# Substitutions in a nanobody designed against a Microcella DUF2017 protein

The target is a DUF2017 domain-containing protein from Microcella.

Target sequence: MRVSAASAEQAADGVLGTVRVEVEEARILASLADQLQALLADALETGTERDGALGRLLPDAYRHDPELADEWRQLSRRGLVDRKIGFARTLSTALAPIAAASAAADVALTEAEALDWVRGVGDLRLVIAERMGIIVDGDEGTFAEPGLRDVYDWLAWLQDSLVRLLEESDDARRAAEAR

Starting nanobody, numbered sequentially rather than by an antibody scheme: EVQLVESGGGVVQPGGSLRLSCAASGFTDPLTFIYWYRQAAGIERELIASIIFRDFPRYVDSVKGRFTISRDNSENTMYLQMNSLRAEDTGLYYCARISDINGILAAPSPLDLLYWGQGTLVTVSS

Modelled complex:
């Protein structure tokens, strides 16, 4: 997987950058995005108490206000779930065609799509961090849980790459304005 | 049906080199999330190297700079190149891979995510 800044021609079409995605990378990331959507959808049916990852994804901003009507809590949770499903769907929609193909492809991202990817990848990392629990309890970058740790570190690299791309675009804009 | 088979183990002098291979068969997907473990007599199995795809090789400190993990995209084979071998590298070497990508977020334990080979013996002695 490789993240690149848009060419001048791509930038004229509103493209911030491209992600070169191999078939196996697309299969894994699309699968993770689908699993996240299912996890979030289940929160609307069963609430958040059954799964610690749901509690982290969907914090109750009104939990300390017992007089607030349950109706308002449900509306707030639904709104947050719908937004997070939207971020994950941006990932799965872009990646599913590549996951079904026999060759790598470039995914062109607008600024809005890159932000959705950053948010969706952040949510995936938060779920994986909850599953890894032991990393918080003193696993300072060891191989203690290699399967989940490797997925977590791969997603961290992807998120960092997209954040740098967004920052470079902002820096270029500010430098042009200062001239 | 689904198998991981290690090979390339043997007897080597200290300072020598070996290349271990792990052949995958019966899998319908490309090799991803590849691991090498070793087990000395009377000790628990230890992770020594991992790689996801081609981009993220990781090693424990005891083998860093001496061992290189890799895979062949054109074949269902992964490798561990072992250089500057020491007596303490003696043990049974296992390859492993992730077993189910659709369960990654649901997995309760990292070892439940891994499919294991049978092992190949490496002996480092003078």
């Amino acid at each position: 997987m490789r993240v690149s800044a848009a060419s001048a021609e791509q930038a004229a079409d509103g493209v911030l950058g491209t992600v070169r995605v191999e078939v196996e990378e697309a299969r894994i990331l699309a699968s993770l995005a689908d699993q996240l959507q299912a996890l979030l959808a289940d929160a609307l049916e069963t609430g958040t108490e059954r799964d610690g990852a749901l509690g982290r994804l969907l914090p109750d901003a009104y939990r300390h206000d017992p007089e607030l009507a349950d109706e308002w809590r449900q509306l707030s949770r639904r709104g947050l779930v719908d937004r997070k499903i939207g971020f994950a769907r941006t990932l799965s929609t872009a990646l599913a065609p590549i996951a079904a193909a026999s060759a790598a492809a470039d995914v062109a991202l607008t600024e809005a799509e890159a932000l959705d990817w950053v948010r969706g990848v952040g949510d995936l990392r938060l779920v994986i961090a909850e599953r890894m629990g032991i990393i918080v309890d003193g696993d300072e970058g060891t191989f203690a849980e290699p399967g989940l740790r490797d997925v977590y570190d791969w997603l961290a690299w992807l998120q960092d790459s997209l954040v740098r791309l967004l920052e470079e675009s902002d820096d270029a804009r500010r430098a042009a304005e200062a001239r | 049906e689904v198998q991981l088979v290690e090979s390339g183990g043997g007897v080597v002098q200290p300072g020598g080199s070996l290349r271990l291979s792990c052949a995958a068969s019966g899998f319908t997907d490309p090799l991803t999330f590849i691991y090498w473990y070793r087990q000395a007599a009377g000790i628990e199995r230890e992770l020594i190297a991992s790689i996801i795809f081609r981009d993220f090789p990781r090693y424990v400190d005891s083998v860093k700079g001496r061992f290189t993990i890799s895979r062949d995209n054109s074949e269902n084979t992964m490798y561990l190149q072992m250089n500057s071998l020491r007596a303490e590298d003696t043990g049974l070497y296992y390859c492993a891979r992730i077993s189910d990508i659709n369960g990654i977020l649901a997995a309760p334990s990292p070892l439940d995510l891994l499919y294991w080979g049978q092992g190949t013996l490496v002996t480092v002695s003078s």

Every structure and binding effect described here is predicted by computation, not measured.

## F56Y

The binder's F56, in CDR2, has no consistent contact with the target. What does adding a hydroxyl do?

Result: Predicted binding is about the same, and the starting nanobody remains the working design. Y56 only grazes target M1, probably too lightly to matter.

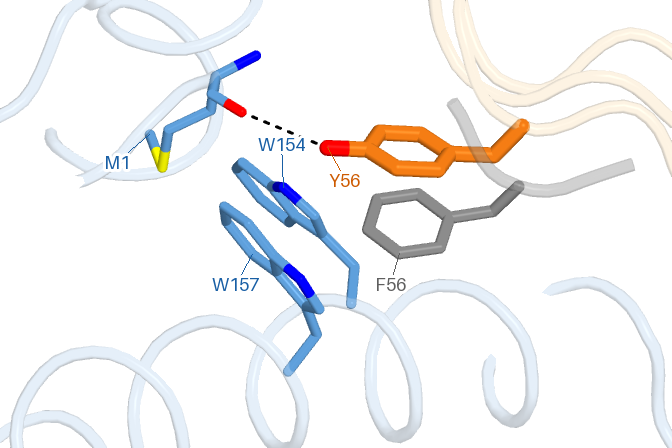
F56Y with target M1, W154 and W157; close-ups show the old side chain in gray, the new one in orange and target residues in blue. Throughout, dashed lines are the polar contacts of just the one model drawn; only those that persist from model to model count as bonds in the text.

## P110F

In the binder's CDR3, P110 rests against target E145. How does phenylalanine compare?

Result: The mutant is expected to be a far stronger binder and becomes the working design. F110 lies along target loop residues E145, G147 and L148, with a backbone hydrogen bond to E145. Elsewhere, binder I104 reaches target L148, while binder Y35 loses its hydrogen bond to target D150. The added packing may help, as may removing proline, which restricts the backbone and lacks an amide hydrogen.

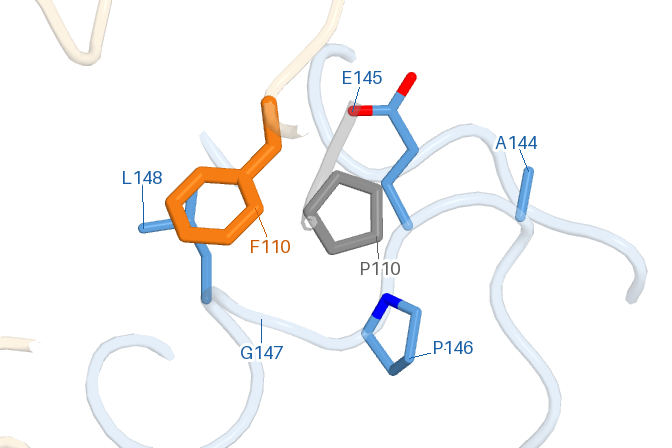
P110F with the target loop from A144 to L148.

## F53L/G103S

Binder F53, in CDR2, sits against target helix residues E25, I28 and W154, while G103 in CDR3 brushes target Q35. What happens with leucine and serine in their places?

Result: The modelled interface holds level, and neither substitution is kept. L53 reaches the same partners, suggesting that an aromatic ring is optional, and S103 remains peripheral.

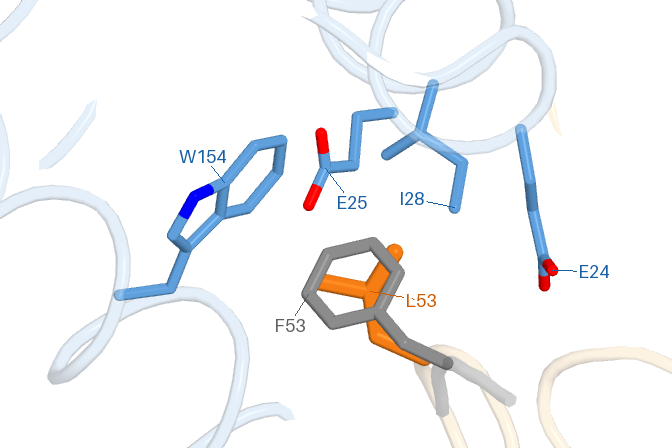
F53L with target E24, E25, I28 and W154.

## F33L

In CDR1, binder F33 meets a hydrophobic patch formed by target I28, L148 and V151. How does the smaller leucine fare?

Result: Expected binding hardly moves, so F33 stays. L33 only skims I28 and V151, but binder T32 shifts from target E24 to I28, which may compensate.

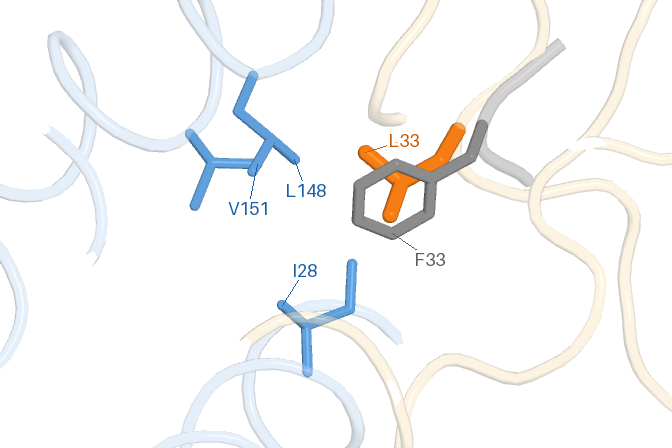
F33L with target I28, L148 and V151.

## F53G

What if glycine replaces binder F53, removing the ring that meets target E25, I28 and W154?

Result: The mutant is predicted to bind about as well, and F53 is retained. G53 makes only faint contact with E25. However, binder I52 now meets target W154 and binder R54 forms a salt bridge with target E22, possibly making up for the ring.

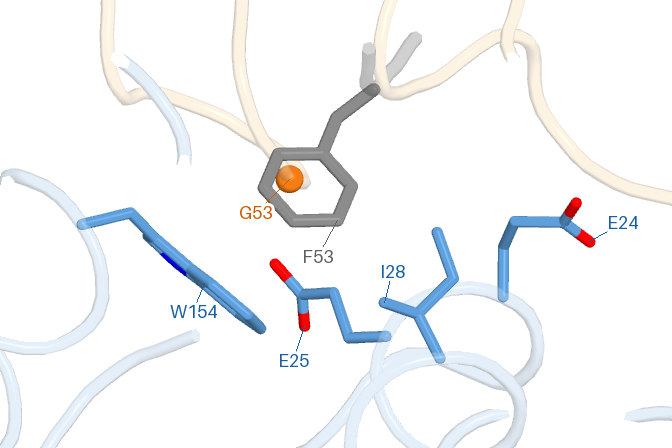
F53G with target E24, E25, I28 and W154.

## F53W/L105R

Binder L105, in CDR3, nestles among target L32, Q35, L36 and V127, with backbone hydrogen bonds to Q35 and R131. What does arginine do there, alongside tryptophan at the binder's F53 contact with target E25, I28 and W154?

Result: The modelled interface deteriorates sharply, and both substitutions are dropped. The mutant cannot be placed reliably on the target. A charge in a largely hydrophobic pocket is a plausible cause, though the bulkier W53 may contribute.

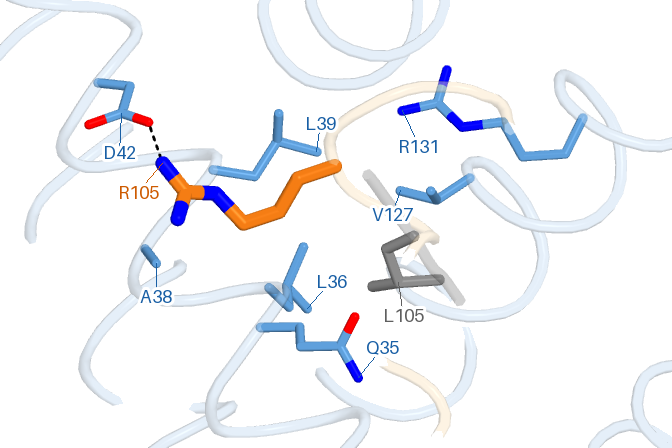
L105R with target residues including Q35, L36, V127 and R131.

## F53V/R58N

Binder R58, in CDR2, forms salt bridges with target D150 and D153 but also lies against the positively charged R149. What follows if it becomes asparagine while binder F53, beside target I28, becomes valine?

Result: There is little change in predicted binding, and the working design stands. V53 keeps the ring's partners, and N58 hydrogen-bonds to D150. That bond, with less repulsion from R149, may offset the lost salt bridges.

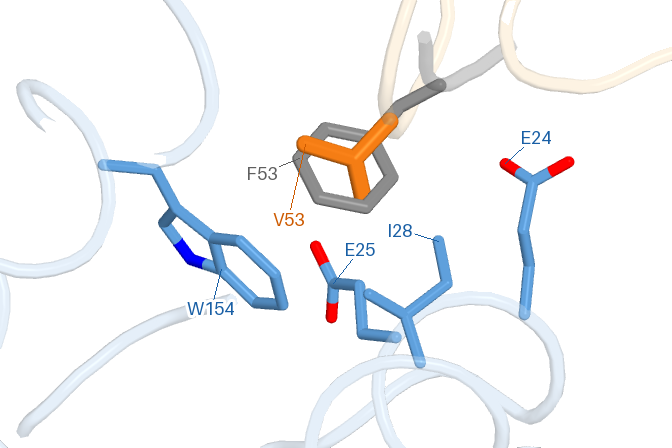
F53V with target E24, E25, I28 and W154.

## F53P/N102L

Binder N102, in CDR3, hydrogen-bonds to target S31 and has a backbone bond to Q35. How does leucine fare there, with proline replacing binder F53 against target E25, I28 and W154?

Result: A much weaker binder is expected, so the pair is set aside. P53 retains only I28, and L102 keeps the Q35 bond but loses the one to S31. Either that loss or proline's constraint on CDR2 could be responsible.

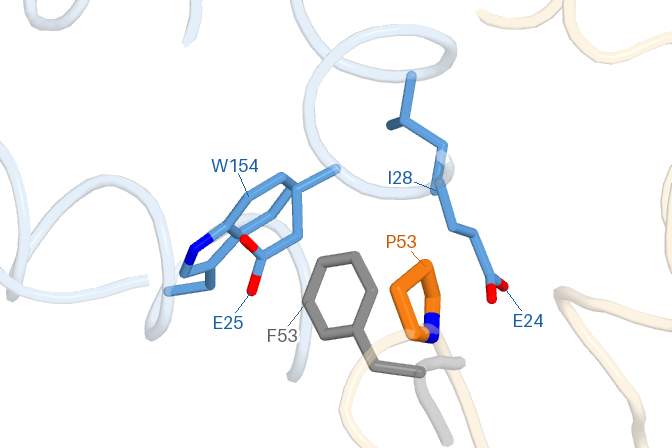
F53P with target E24, E25, I28 and W154.

## P30W/A106L

Binder P30 in CDR1 and A106 in CDR3 lightly touch target R27 and Q35, respectively. What do larger side chains change?

Result: The modelled interface is no better or worse, and neither is adopted. W30 leans on target E24 and L106 on Q35, but these contacts with polar residues appear to add little.

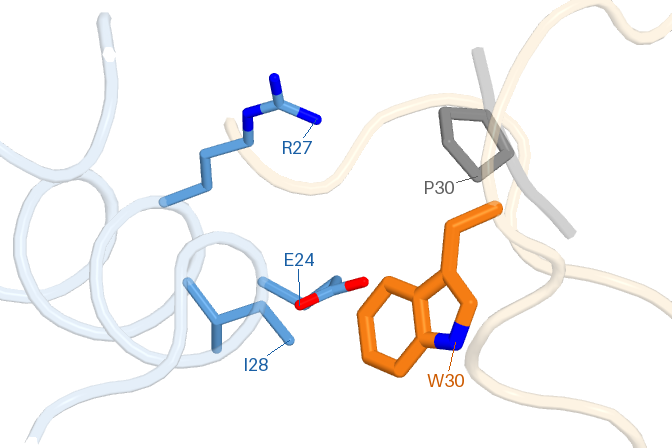
P30W with target E24, R27 and I28.

## L105Y

What happens when tyrosine takes binder L105's place among target L32, Q35, L36 and V127?

Result: Predicted binding weakens greatly, and leucine stays. Y105 keeps only L32 and loses the backbone hydrogen bonds to target Q35 and R131. Binder I101 and I104 lose backbone bonds too, suggesting that the larger, more polar side chain fits poorly and displaces CDR3.

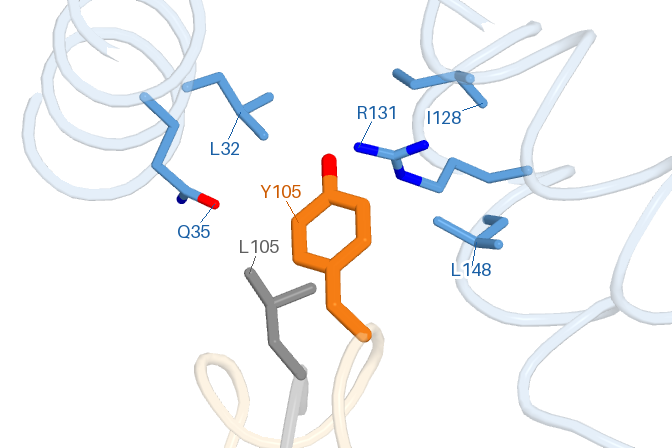
L105Y, with the previous binder overlaid on the mutant's pose, beside target L32, Q35, I128, R131 and L148.

## G103Y

Binder G103 makes only glancing contact with target Q35. Does a large aromatic side chain make a difference?

Result: Expected affinity is essentially unchanged, and glycine remains. Y103 touches Q35 just as lightly, so the ring probably finds little to engage.

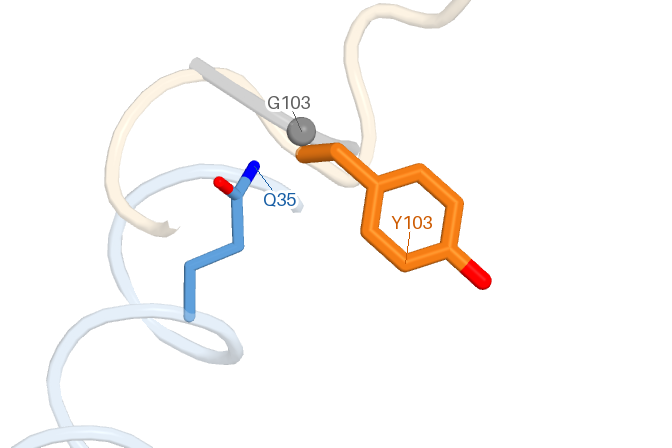
G103Y with target Q35.

## R54L

Binder R54, in CDR2, has no stable partner on the target. What comes of trading its charge for leucine?

Result: The mutant is predicted to match the working design and is not kept. L54 merely brushes target E25, consistent with a peripheral position.

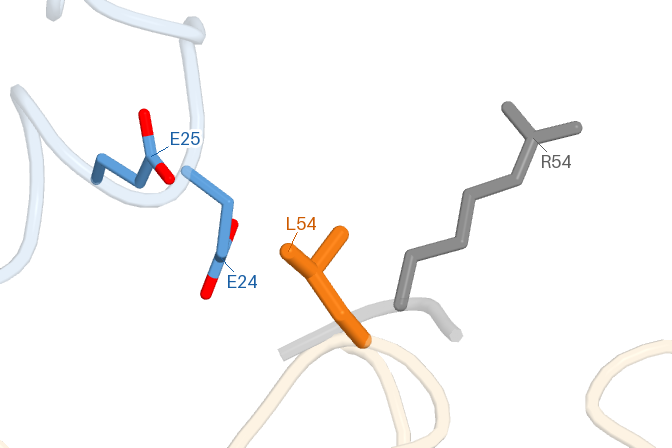
R54L with target E24 and E25.

## F53G/R58K

Binder F53 contacts target E25, I28 and W154, while binder R58 pairs with target D150 and D153. How do glycine and lysine perform together?

Result: The modelled interface deteriorates, and the working design is unchanged. G53 only grazes target E24, and K58 touches D150 without either salt bridge. Since F53G alone is neutral in this background, the cost probably comes from lysine or from the combination.

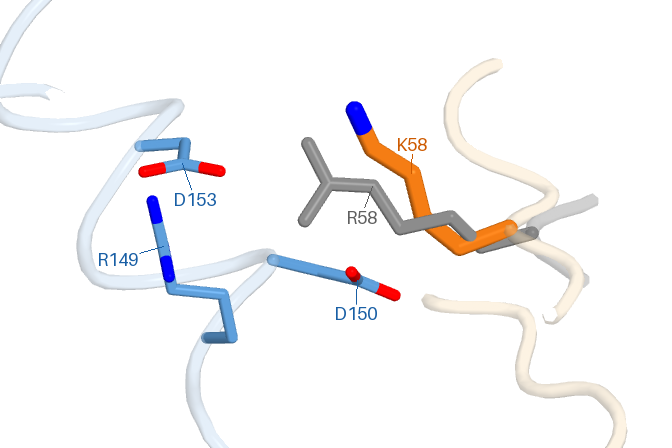
R58K with target R149, D150 and D153.

## F56H/F110I

Binder F56 lacks a regular contact, whereas F110 lies along target E145, G147 and L148 with a backbone bond to E145. What do histidine and isoleucine bring?

Result: This mutant is expected to be a stronger binder, and both substitutions enter the working design. The contacts do not explain the gain, since H56 only skims target D150 and I110 scarcely reaches E145. Neither can be credited alone, but the ring at 110 appears dispensable, so the earlier gain may owe more to losing proline.

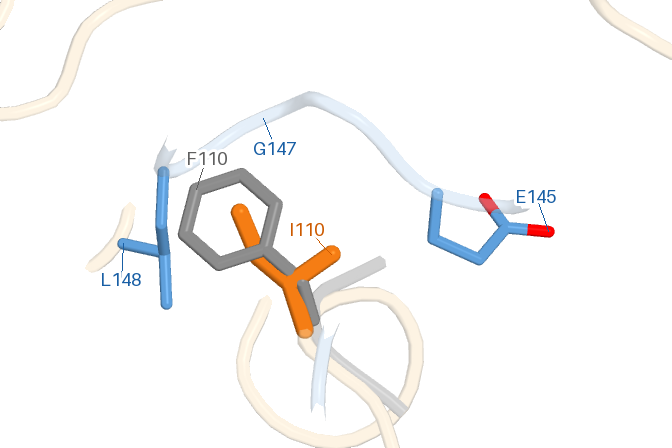
F110I with target E145, G147 and L148.

## G103S

Binder G103 still sits at the fringe of target Q35. What does serine do on its own?

Result: Predicted binding stays level, and G103 is retained. Serine's contact is equally faint, again suggesting a tolerant position.

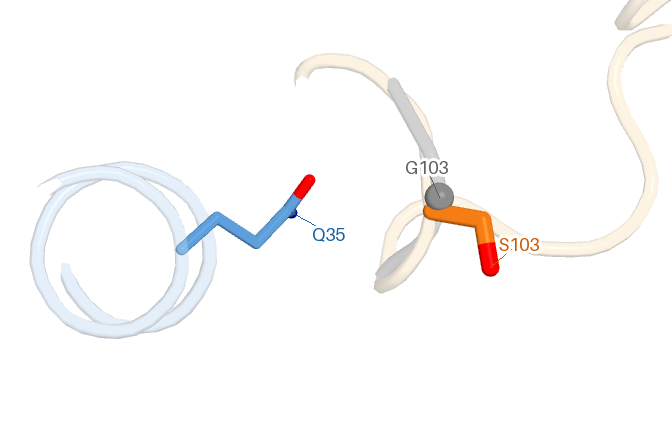
G103S with target Q35.

## F53G with H56 and I110 in place

Binder F53 still rests on target E25, I28 and W154. How does glycine fare in this background?

Result: The modelled interface deteriorates severely, so F53 stays. G53 barely reaches target E24, and binder I101 loses contact with target I28. The contacts that binder I52 and R54 gain in the earlier F53G mutant do not appear, which may explain the different outcome.

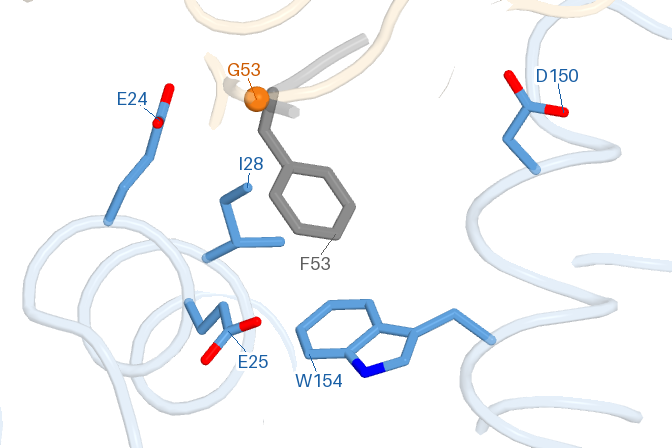
F53G with target E24, E25, I28, D150 and W154.

## P30D

Binder P30 is just within reach of target R27. What does a negative charge do here?

Result: Little changes in expected binding, and proline is kept. D30 forms a salt bridge with R27 but also approaches the target's acidic E24, so attraction and repulsion may cancel.

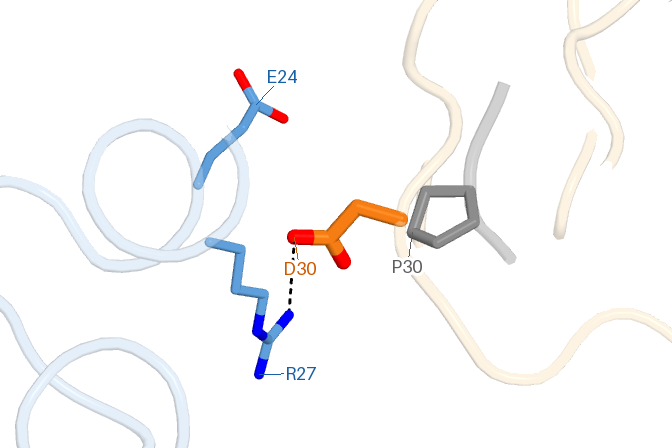
P30D with target E24 and R27.

## L105D

Binder L105 fills the space between target L32, Q35, L36 and V127. How does aspartate, similarly shaped but charged, compare?

Result: The mutant is expected to be a far weaker binder and is discarded. No dependable binding pose emerges, plausibly because burying a carboxylate among hydrophobic side chains is costly.

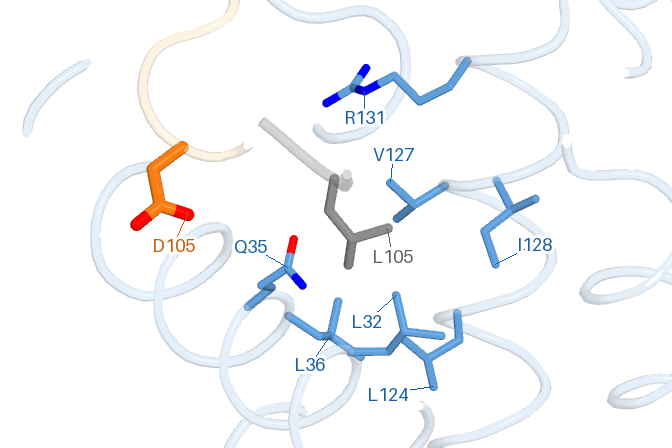
L105D, overlaid on the working design's pose, with target residues including L32, Q35, L36, V127 and R131.

## The final design

The best design of the series carries F56H/P110I relative to the start. It is predicted to bind far more strongly, and its interface is modelled with confidence.

Final sequence: EVQLVESGGGVVQPGGSLRLSCAASGFTDPLTFIYWYRQAAGIERELIASIIFRDHPRYVDSVKGRFTISRDNSENTMYLQMNSLRAEDTGLYYCARISDINGILAAPSILDLLYWGQGTLVTVSS

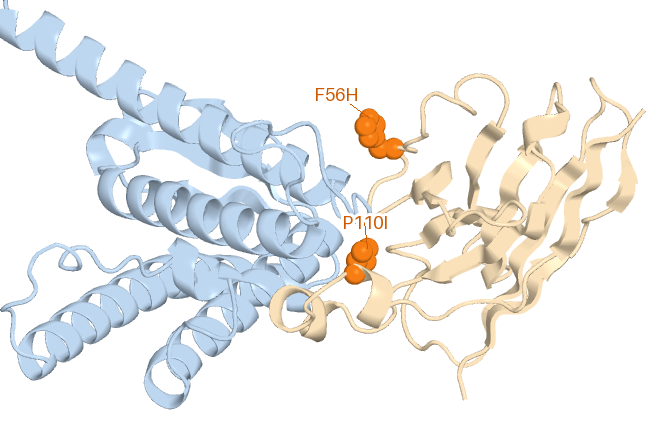
The final complex, with the target in pale blue, the binder in pale orange and the side chains of F56H/P110I as orange spheres.

## What this target wants from a binder

The predictions favor a hydrophobic CDR3 held against the target's helices. Binder L105 sits among target L32, L36 and V127, supported by binder I101 and I104 and by backbone hydrogen bonds to target Q35 and R131. Leucine is preferred at 105, where tyrosine and charged residues are best avoided. Binder N102 supplies a polar partner for target S31, though its contribution is not isolated.

In CDR2, the models favor a hydrophobic side chain at 53 against target I28 and W154. Phenylalanine serves, as do leucine and valine in the pairs tried. Glycine is risky, and proline and tryptophan appear only in pairs predicted to bind much more weakly. Binder position 58 seems to suit a residue that bonds to target D150, such as arginine or asparagine.

At binder position 110, the predictions prefer phenylalanine to proline, and isoleucine together with H56 ranks higher still. Position 33 accepts phenylalanine or leucine, while the substitutions tried at 30, 54, 103 and 106 offer little predicted benefit.